Editing a nanobody against a bacterial ribosome-associated protein

The target was a bacterial ribosome-associated protein, possibly a single domain of it: MSEAEERPNEGETIQLDKFLKLADLAESGGAAKHLVRSGAIRVNGEVETRRGRKLKHGDVVNVNGEDFVIETTPDTGEADEEAPES

The starting nanobody, numbered sequentially along the chain, was: QVQLQESGGGLVQAGDSLRLSCAASGRTSGIGFEGWFRQAPGKEREFVAASYRLYIYVDSVKGRFTISRNNAKNTVYLQMNSLKPEDTAVYYCVAGEPDEGFFGTSGGDDIYWGQGTQVTVSS

Predicted starting complex, target first:
Amino acid sequence: MSEAEERPNEGETIQLDKFLKLADLAESGGAAKHLVRSGAIRVNGEVETRRGRKLKHGDVVNVNGEDFVIETTPDTGEADEEAPES
Amino acid sequence: QVQLQESGGGLVQAGDSLRLSCAASGRTSGIGFEGWFRQAPGKEREFVAASYRLYIYVDSVKGRFTISRNNAKNTVYLQMNSLKPEDTAVYYCVAGEPDEGFFGTSGGDDIYWGQGTQVTVSS
Repeated sequence: MSEAEERPNEGETIQLDKFLKLADLAESGGAAKHLVRSGAIRVNGEVETRRGRKLKHGDVVNVNGEDFVIETTPDTGEADEEAPES
Repeated sequence: QVQLQESGGGLVQAGDSLRLSCAASGRTSGIGFEGWFRQAPGKEREFVAASYRLYIYVDSVKGRFTISRNNAKNTVYLQMNSLKPEDTAVYYCVAGEPDEGFFGTSGGDDIYWGQGTQVTVSS
């Protein structure tokens, strides 16, 4: 029987309400809460009403008809190398 | 108190690439997110890309734009490939302190904005 109600490694997420503020789609925590609870937000095509929904790599958030894509560290093939550049 | 200085804008042809830079100075140790917004003539400013624990892109630029940074220089970049005329806008760098500062903060100015750099893409 599965008891995986929590993932062992969940460090790379952002909550939906914090995303809305970061992207300037809500001017305050209250506005973000209202927007989410009103049913105006979809995550991966389904309405999301929990403002604390954790967004992870590959999630697509739709707000007012526009999609926003969540990614982890870019897959550009570069390790984090702080090599000096001009 | 953080100052942001954008650079790298200009006039290019459709299909070209540009790299925007945003150098941060001042009291930067508390900065936890960086990002880019843009404003086209006659339109409202819109989100383009950000780095905060994860990377976030508006779908219209996904696969063409990449946000990155050089920690030693306190500089964030927006690499813009395959530019289109609809990417024409003033691009603004933004940076801020993370976490509780987004919501529920009572006294801080948690977000800093640059003055913008013009990007014009002609066909």

None of these binders was made or assayed, so all structures and outcomes are computed predictions.

1. The first mutant combined R53K and Y55S in CDR2, and predicted binding improved over the starting design. The binder's Tyr55 had lain along target residues Glu71 to Pro74. The small, polar serine kept the backbone pairing with Glu71 and added hydrogen bonds to the target's Thr73. Where Arg53 had only grazed the target, Lys53 rested against its Glu12 and made a backbone hydrogen bond to its Asn9. Either edit may have contributed, and both were carried into the reference, the best design so far.

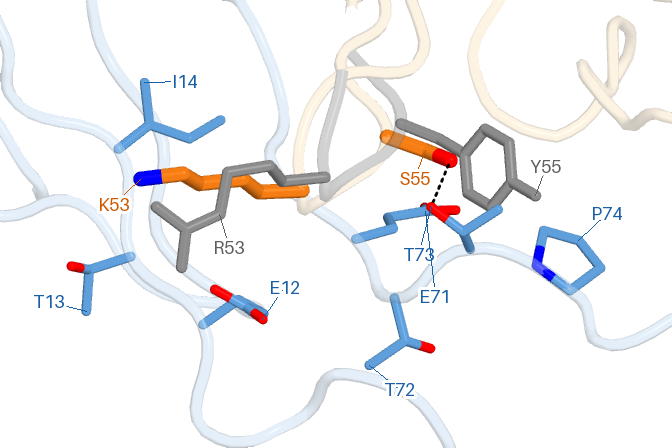
Y55S and R53K are shown near target Glu12 to Ile14 and Glu71 to Pro74, with old side chains gray, new ones orange and target residues blue. Each close-up shows one of several predicted models, with close polar atoms joined by dashes; the description keeps to bonds found in a majority of the models.

2. With V58I and F103D, predicted binding was essentially unchanged, and the reference stood. The binder's Ile58 covered the target's Glu66 and Phe68, just as valine had. In CDR3, Phe103 had touched the target's Lys21 and Gly29, whereas aspartate found no lasting partner. The ring therefore seemed dispensable here, perhaps because neighbouring Phe102 picked up the target's Lys18.

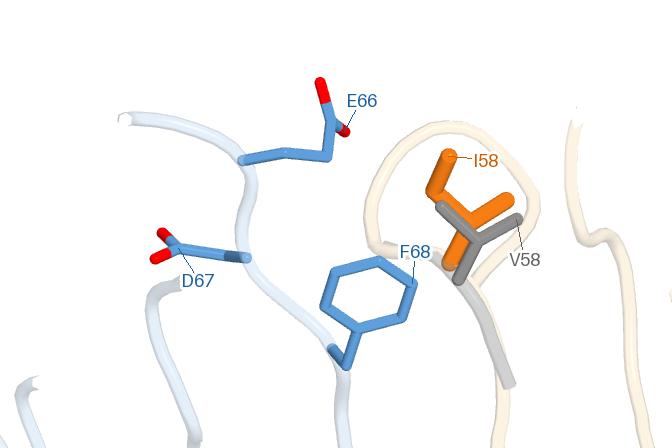
V58I is shown with target Glu66, Asp67 and Phe68.

3. The mutant carrying Y52D and P98L ranked about level with the reference and was not kept. The binder's Tyr52 had packed against the target's Ile14 and Leu22, while aspartate formed a salt bridge with its Lys18. In CDR3, Leu98 reached the target's Lys18, Lys21 and Leu22, where proline had made little contact. Hydrophobic packing gained in one loop may have offset that lost in the other.

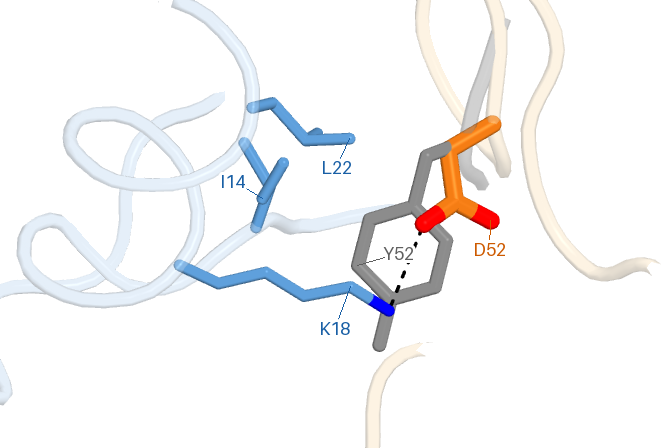
Y52D is shown with target Ile14, Lys18 and Leu22.

4. Next came S55E and D99L, which reduced predicted binding. The binder's Glu55 still hydrogen-bonded to the target's Glu71 and Thr73, but its backbone bond to Thr73 disappeared, as did the bond from Lys53 to the target's Asn9. Leu99 packed against the target's Lys18 and Leu22, far more than aspartate had done. Placing a negative charge near Glu71 may have outweighed that addition.

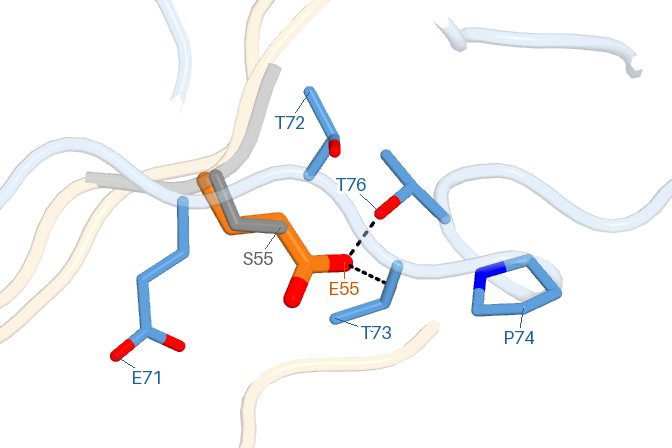
S55E is shown with target Glu71 to Pro74 and Thr76.

5. Pairing Y57H with F103W brought a large predicted loss. The binder's His57 preserved the backbone pairing with the target's Val69 but lacked tyrosine's packing against its Glu71. Trp103 stayed on the target's Lys21 and left its Gly29, and the bond to its Asn9 also went. Since position 103 had tolerated aspartate, losing Tyr57 was the likelier cause, although tryptophan's bulk could also have mattered.

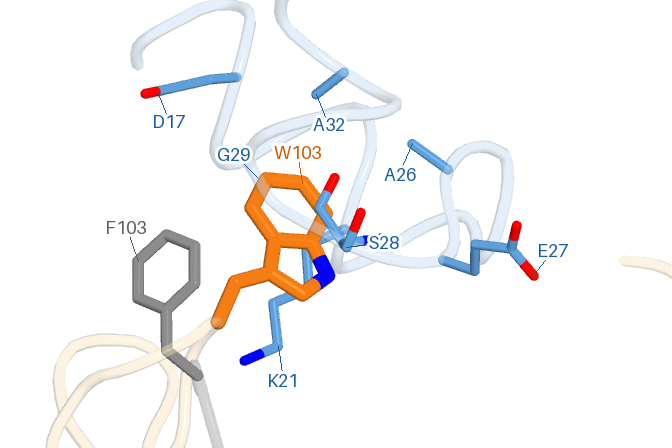
F103W is shown with target Asp17, Lys21 and Ala26 to Gly29.

6. S55V and F102Y left predicted affinity about the same, and neither was retained. The binder's Val55 kept the backbone pairing with the target's Glu71 and replaced serine's hydrogen bonds to its Thr73 with packing. Tyr102 leaned on the target's Lys21 as phenylalanine had. Apparently a compact nonpolar side chain could stand in for serine.

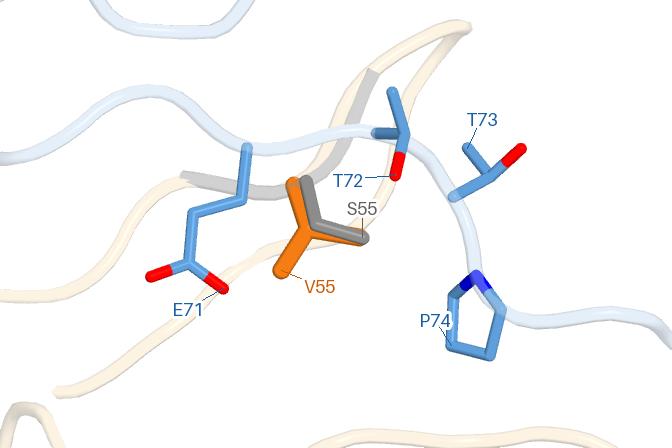
S55V is shown with target Glu71 to Pro74.

7. The mutant with F33R in CDR1 and F102W in CDR3 was predicted to bind about as well as the reference, which stayed in place. Arg33 contacted the target's Leu22, as phenylalanine had. Position 102 moved from the target's Lys21 to Leu22, where tryptophan hydrogen-bonded to the backbone. This may have balanced losses elsewhere, including the bond from the binder's Lys53 to the target's Asn9.

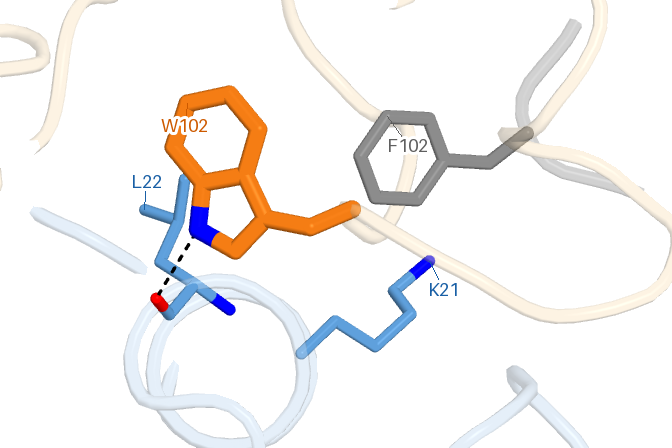
F102W is shown with target Lys21 and Leu22, with the old binder laid onto the new pose.

8. After S55Y and Y57I, predicted affinity decreased sharply. Restoring the binder's Tyr55 recovered its broad packing but gave up the hydrogen bonds to the target's Thr73. Ile57, like histidine earlier, held the backbone of the target's Val69 without packing against its Glu71. The two large losses suggested that the Tyr57 side chain mattered, though neither mutant changed it alone.

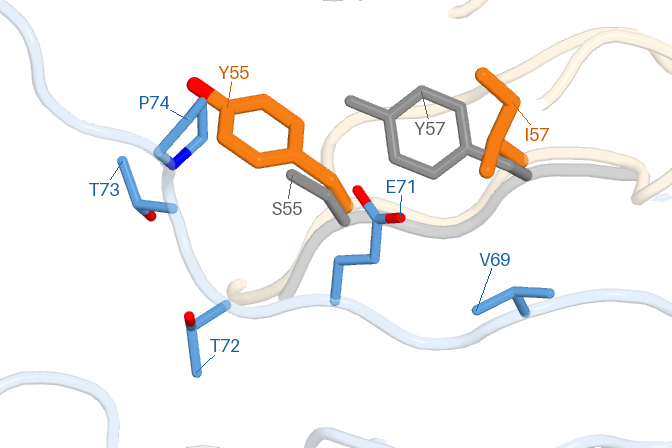
S55Y and Y57I are shown with target Val69 and Glu71 to Pro74.

9. K53S together with S55N ranked lower than the reference. The binder's Ser53 touched the target's Gly11 in place of lysine's contacts with its Asn9 and Glu12. Asn55 retained only the backbone pairing with the target's Glu71. Being polar was not enough to reproduce serine's bonds to the target's Thr73, and either edit could have caused the decline.

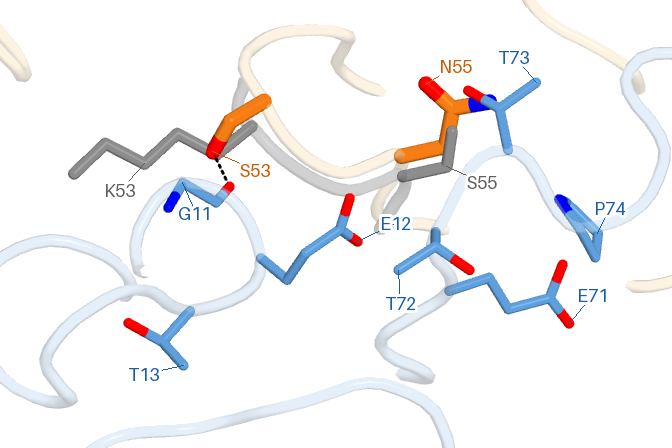
S55N and K53S are shown with target Gly11 to Thr13 and Glu71 to Pro74.

10. The mutant bearing L54F and I56N was predicted to bind far worse. In the reference, Leu54 nestled among target residues including Ile14, Lys56 and Ile70, while the binder's Ile56 met the target's Ile14, Phe19 and Ile70. The mutant could not be placed reliably, so its contacts were unknown. A bulky ring and a polar amide might each have disturbed this largely hydrophobic fit.

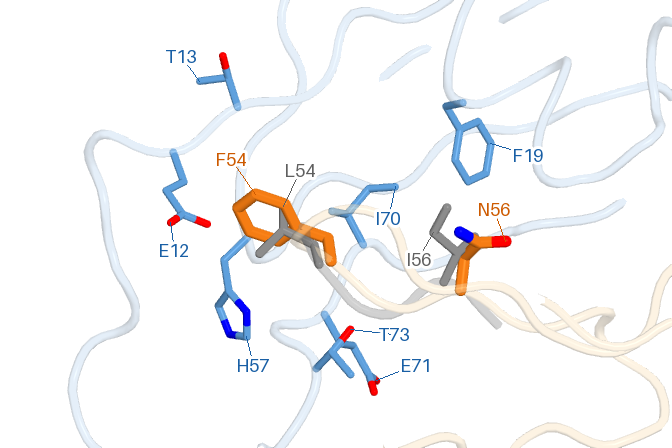
L54F and I56N are shown with target Glu12, Phe19, His57 and Ile70.

11. With L54R and F102L, predicted binding was greatly reduced. No trustworthy arrangement of the complex emerged. The binder's Phe102 had touched only the target's Lys21 and had tolerated other aromatic residues. Suspicion thus fell more on Arg54, which put a long, charged side chain where leucine had met the target's Ile14 and Ile70.

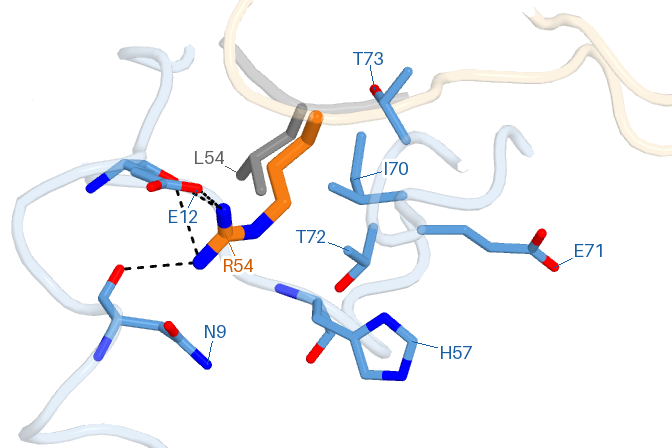
L54R is shown with target Asn9, Glu12, His57 and Ile70 to Thr73.

12. Combining F33W and L54Y gave a mutant that ranked far lower. Its position on the target was too uncertain to read contacts from. The binder's Phe33, which had rested on the target's Leu22, had already accepted arginine, whereas every replacement of Leu54 had accompanied a steep fall. Tyrosine may have been too large and rigid for leucine's site.

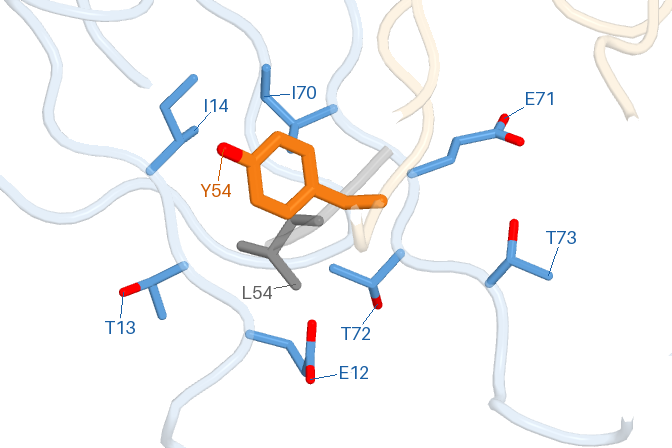
L54Y is shown with target Glu12 to Ile14 and Ile70 to Thr73.

13. L54F was then paired with D59F, and the predicted loss was large. The binder's Asp59 had paired with the backbone of the target's Asp67, bringing two negative charges close together. Removing one did not rescue a design containing Phe54, and no dependable binding geometry was found. Replacement of Leu54 was the common feature of all four such mutants, which strongly implicated it.

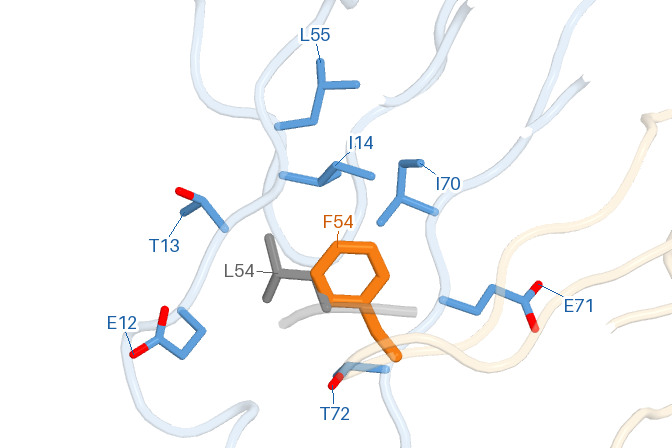
L54F is shown with target Glu12 to Ile14, Leu55 and Ile70 to Thr72.

14. With F33Y and G104P, predicted affinity increased, and this mutant became the reference. The binder's Tyr33 kept phenylalanine's packing against the target's Leu22 and added a hydrogen bond to its backbone. Pro104 also settled against Leu22, where glycine had made no stable contact, and may have stiffened CDR3. The gain belonged to the pair, and came despite a lost salt bridge between the binder's Arg45 and the target's Asp24.

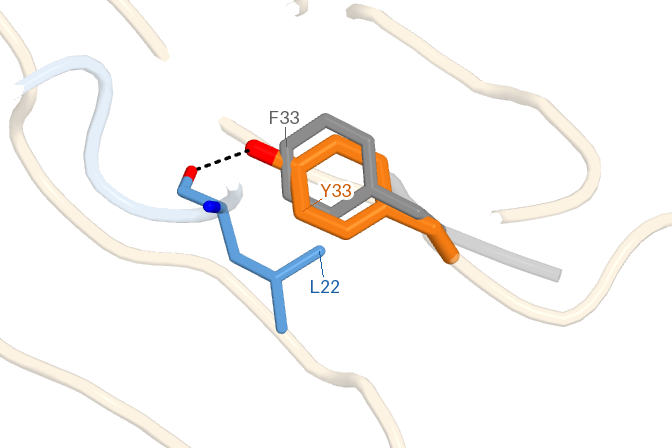
F33Y is shown with target Leu22.

15. I56V and F103Y reduced predicted binding relative to the new reference. One carbon shorter than isoleucine, the binder's Val56 still met the target's Phe19 and Ile70 but no longer its Ile14, Leu22 or Phe68. Tyr103 kept phenylalanine's contacts and added the target's Ala26 and a hydrogen bond to its Gly29 backbone. Poorer filling of the hydrophobic patch plausibly outweighed these additions.

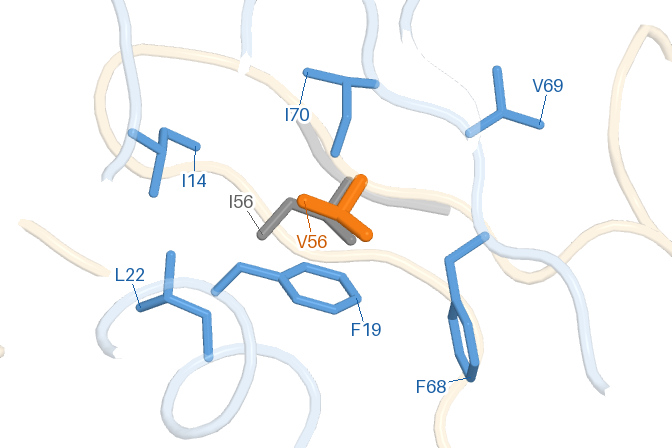
I56V is shown with target Ile14, Phe19, Leu22 and Phe68 to Ile70.

16. The mutant with P98F and T105D, both in CDR3, was predicted to bind worse. Phe98 packed against the target's Leu22, which proline had only brushed. However, Thr105 had hydrogen-bonded to the target's Asp24, and aspartate abandoned that contact, perhaps through charge repulsion. The backbone bond from the binder's Glu100 to the target's Lys21 was also lost.

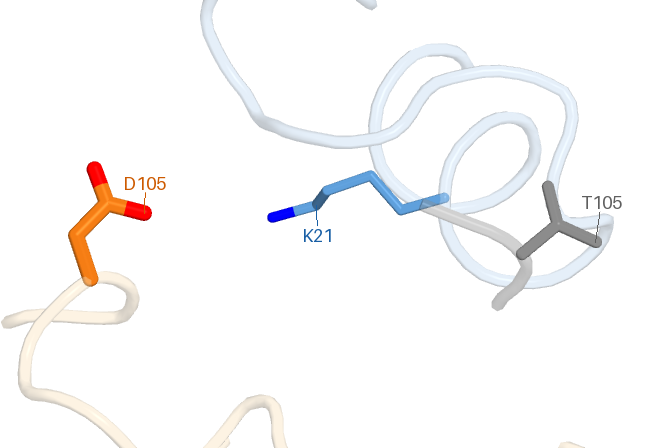
T105D is shown with target Lys21, with the old binder laid onto the new pose.

17. P98F with G108I ranked lower than the reference. Neither new side chain held a steady contact, and the old residues had offered little, so direct contacts did not explain the result. Both P98F mutants, though, separated the binder's Ile56 from the target's Leu22 and lost the bond from the binder's Glu100 to the target's Lys21, hinting at a change in loop shape.

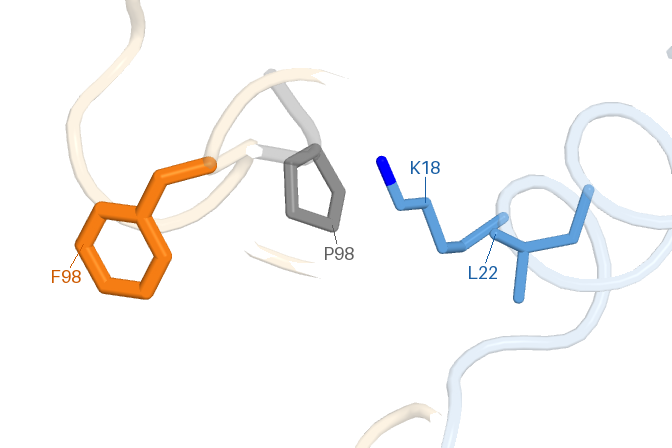
P98F is shown with target Lys18 and Leu22.

The best design overall was mutant 14, which carried F33Y, R53K, Y55S and G104P. It was predicted to bind far better than the start, with moderate confidence in the modelled interface. Its sequence was: QVQLQESGGGLVQAGDSLRLSCAASGRTSGIGYEGWFRQAPGKEREFVAASYKLSIYVDSVKGRFTISRNNAKNTVYLQMNSLKPEDTAVYYCVAGEPDEGFFPTSGGDDIYWGQGTQVTVSS

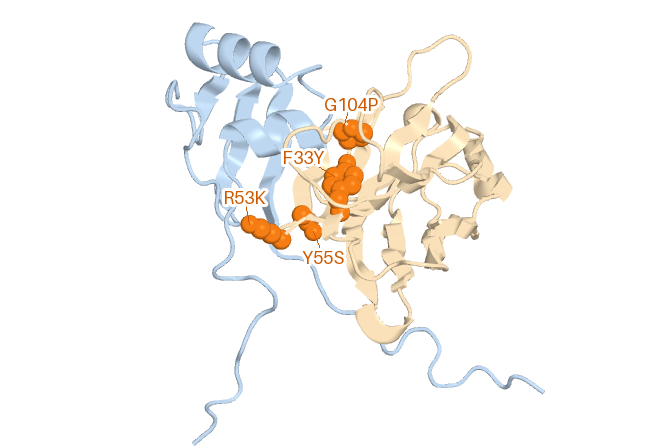
The whole final complex is shown with the target pale blue, the binder pale orange and the side chains changed by F33Y, R53K, Y55S and G104P as orange spheres.

The predictions favored a binder anchored by CDR2, with the backbones of Ser55, Tyr57 and Asp59 paired to the target's Glu71, Val69 and Asp67. Within that stretch they favored leucine at 54 and isoleucine at 56 to fill the hydrophobic surface around the target's Ile14 and Ile70, and tyrosine at 57 to lie against its Glu71. Position 55 did best with a compact side chain, serine or valine, alongside lysine at 53. Around the target's Leu22, the favored combination was the binder's Tyr33 and Pro104, with neutral Thr105 hydrogen-bonding to the target's Asp24. Binder positions 52, 58, 102 and 103 appeared more forgiving.

Because edits came in pairs, the cautions remained inferences. The predictions argued most strongly against aromatic or charged residues at binder position 54 and against replacing Tyr57. They also disfavored a shorter or polar residue at 56, larger side chains at 55, phenylalanine at 98, and new negative charges beside the target's Glu71 or Asp24.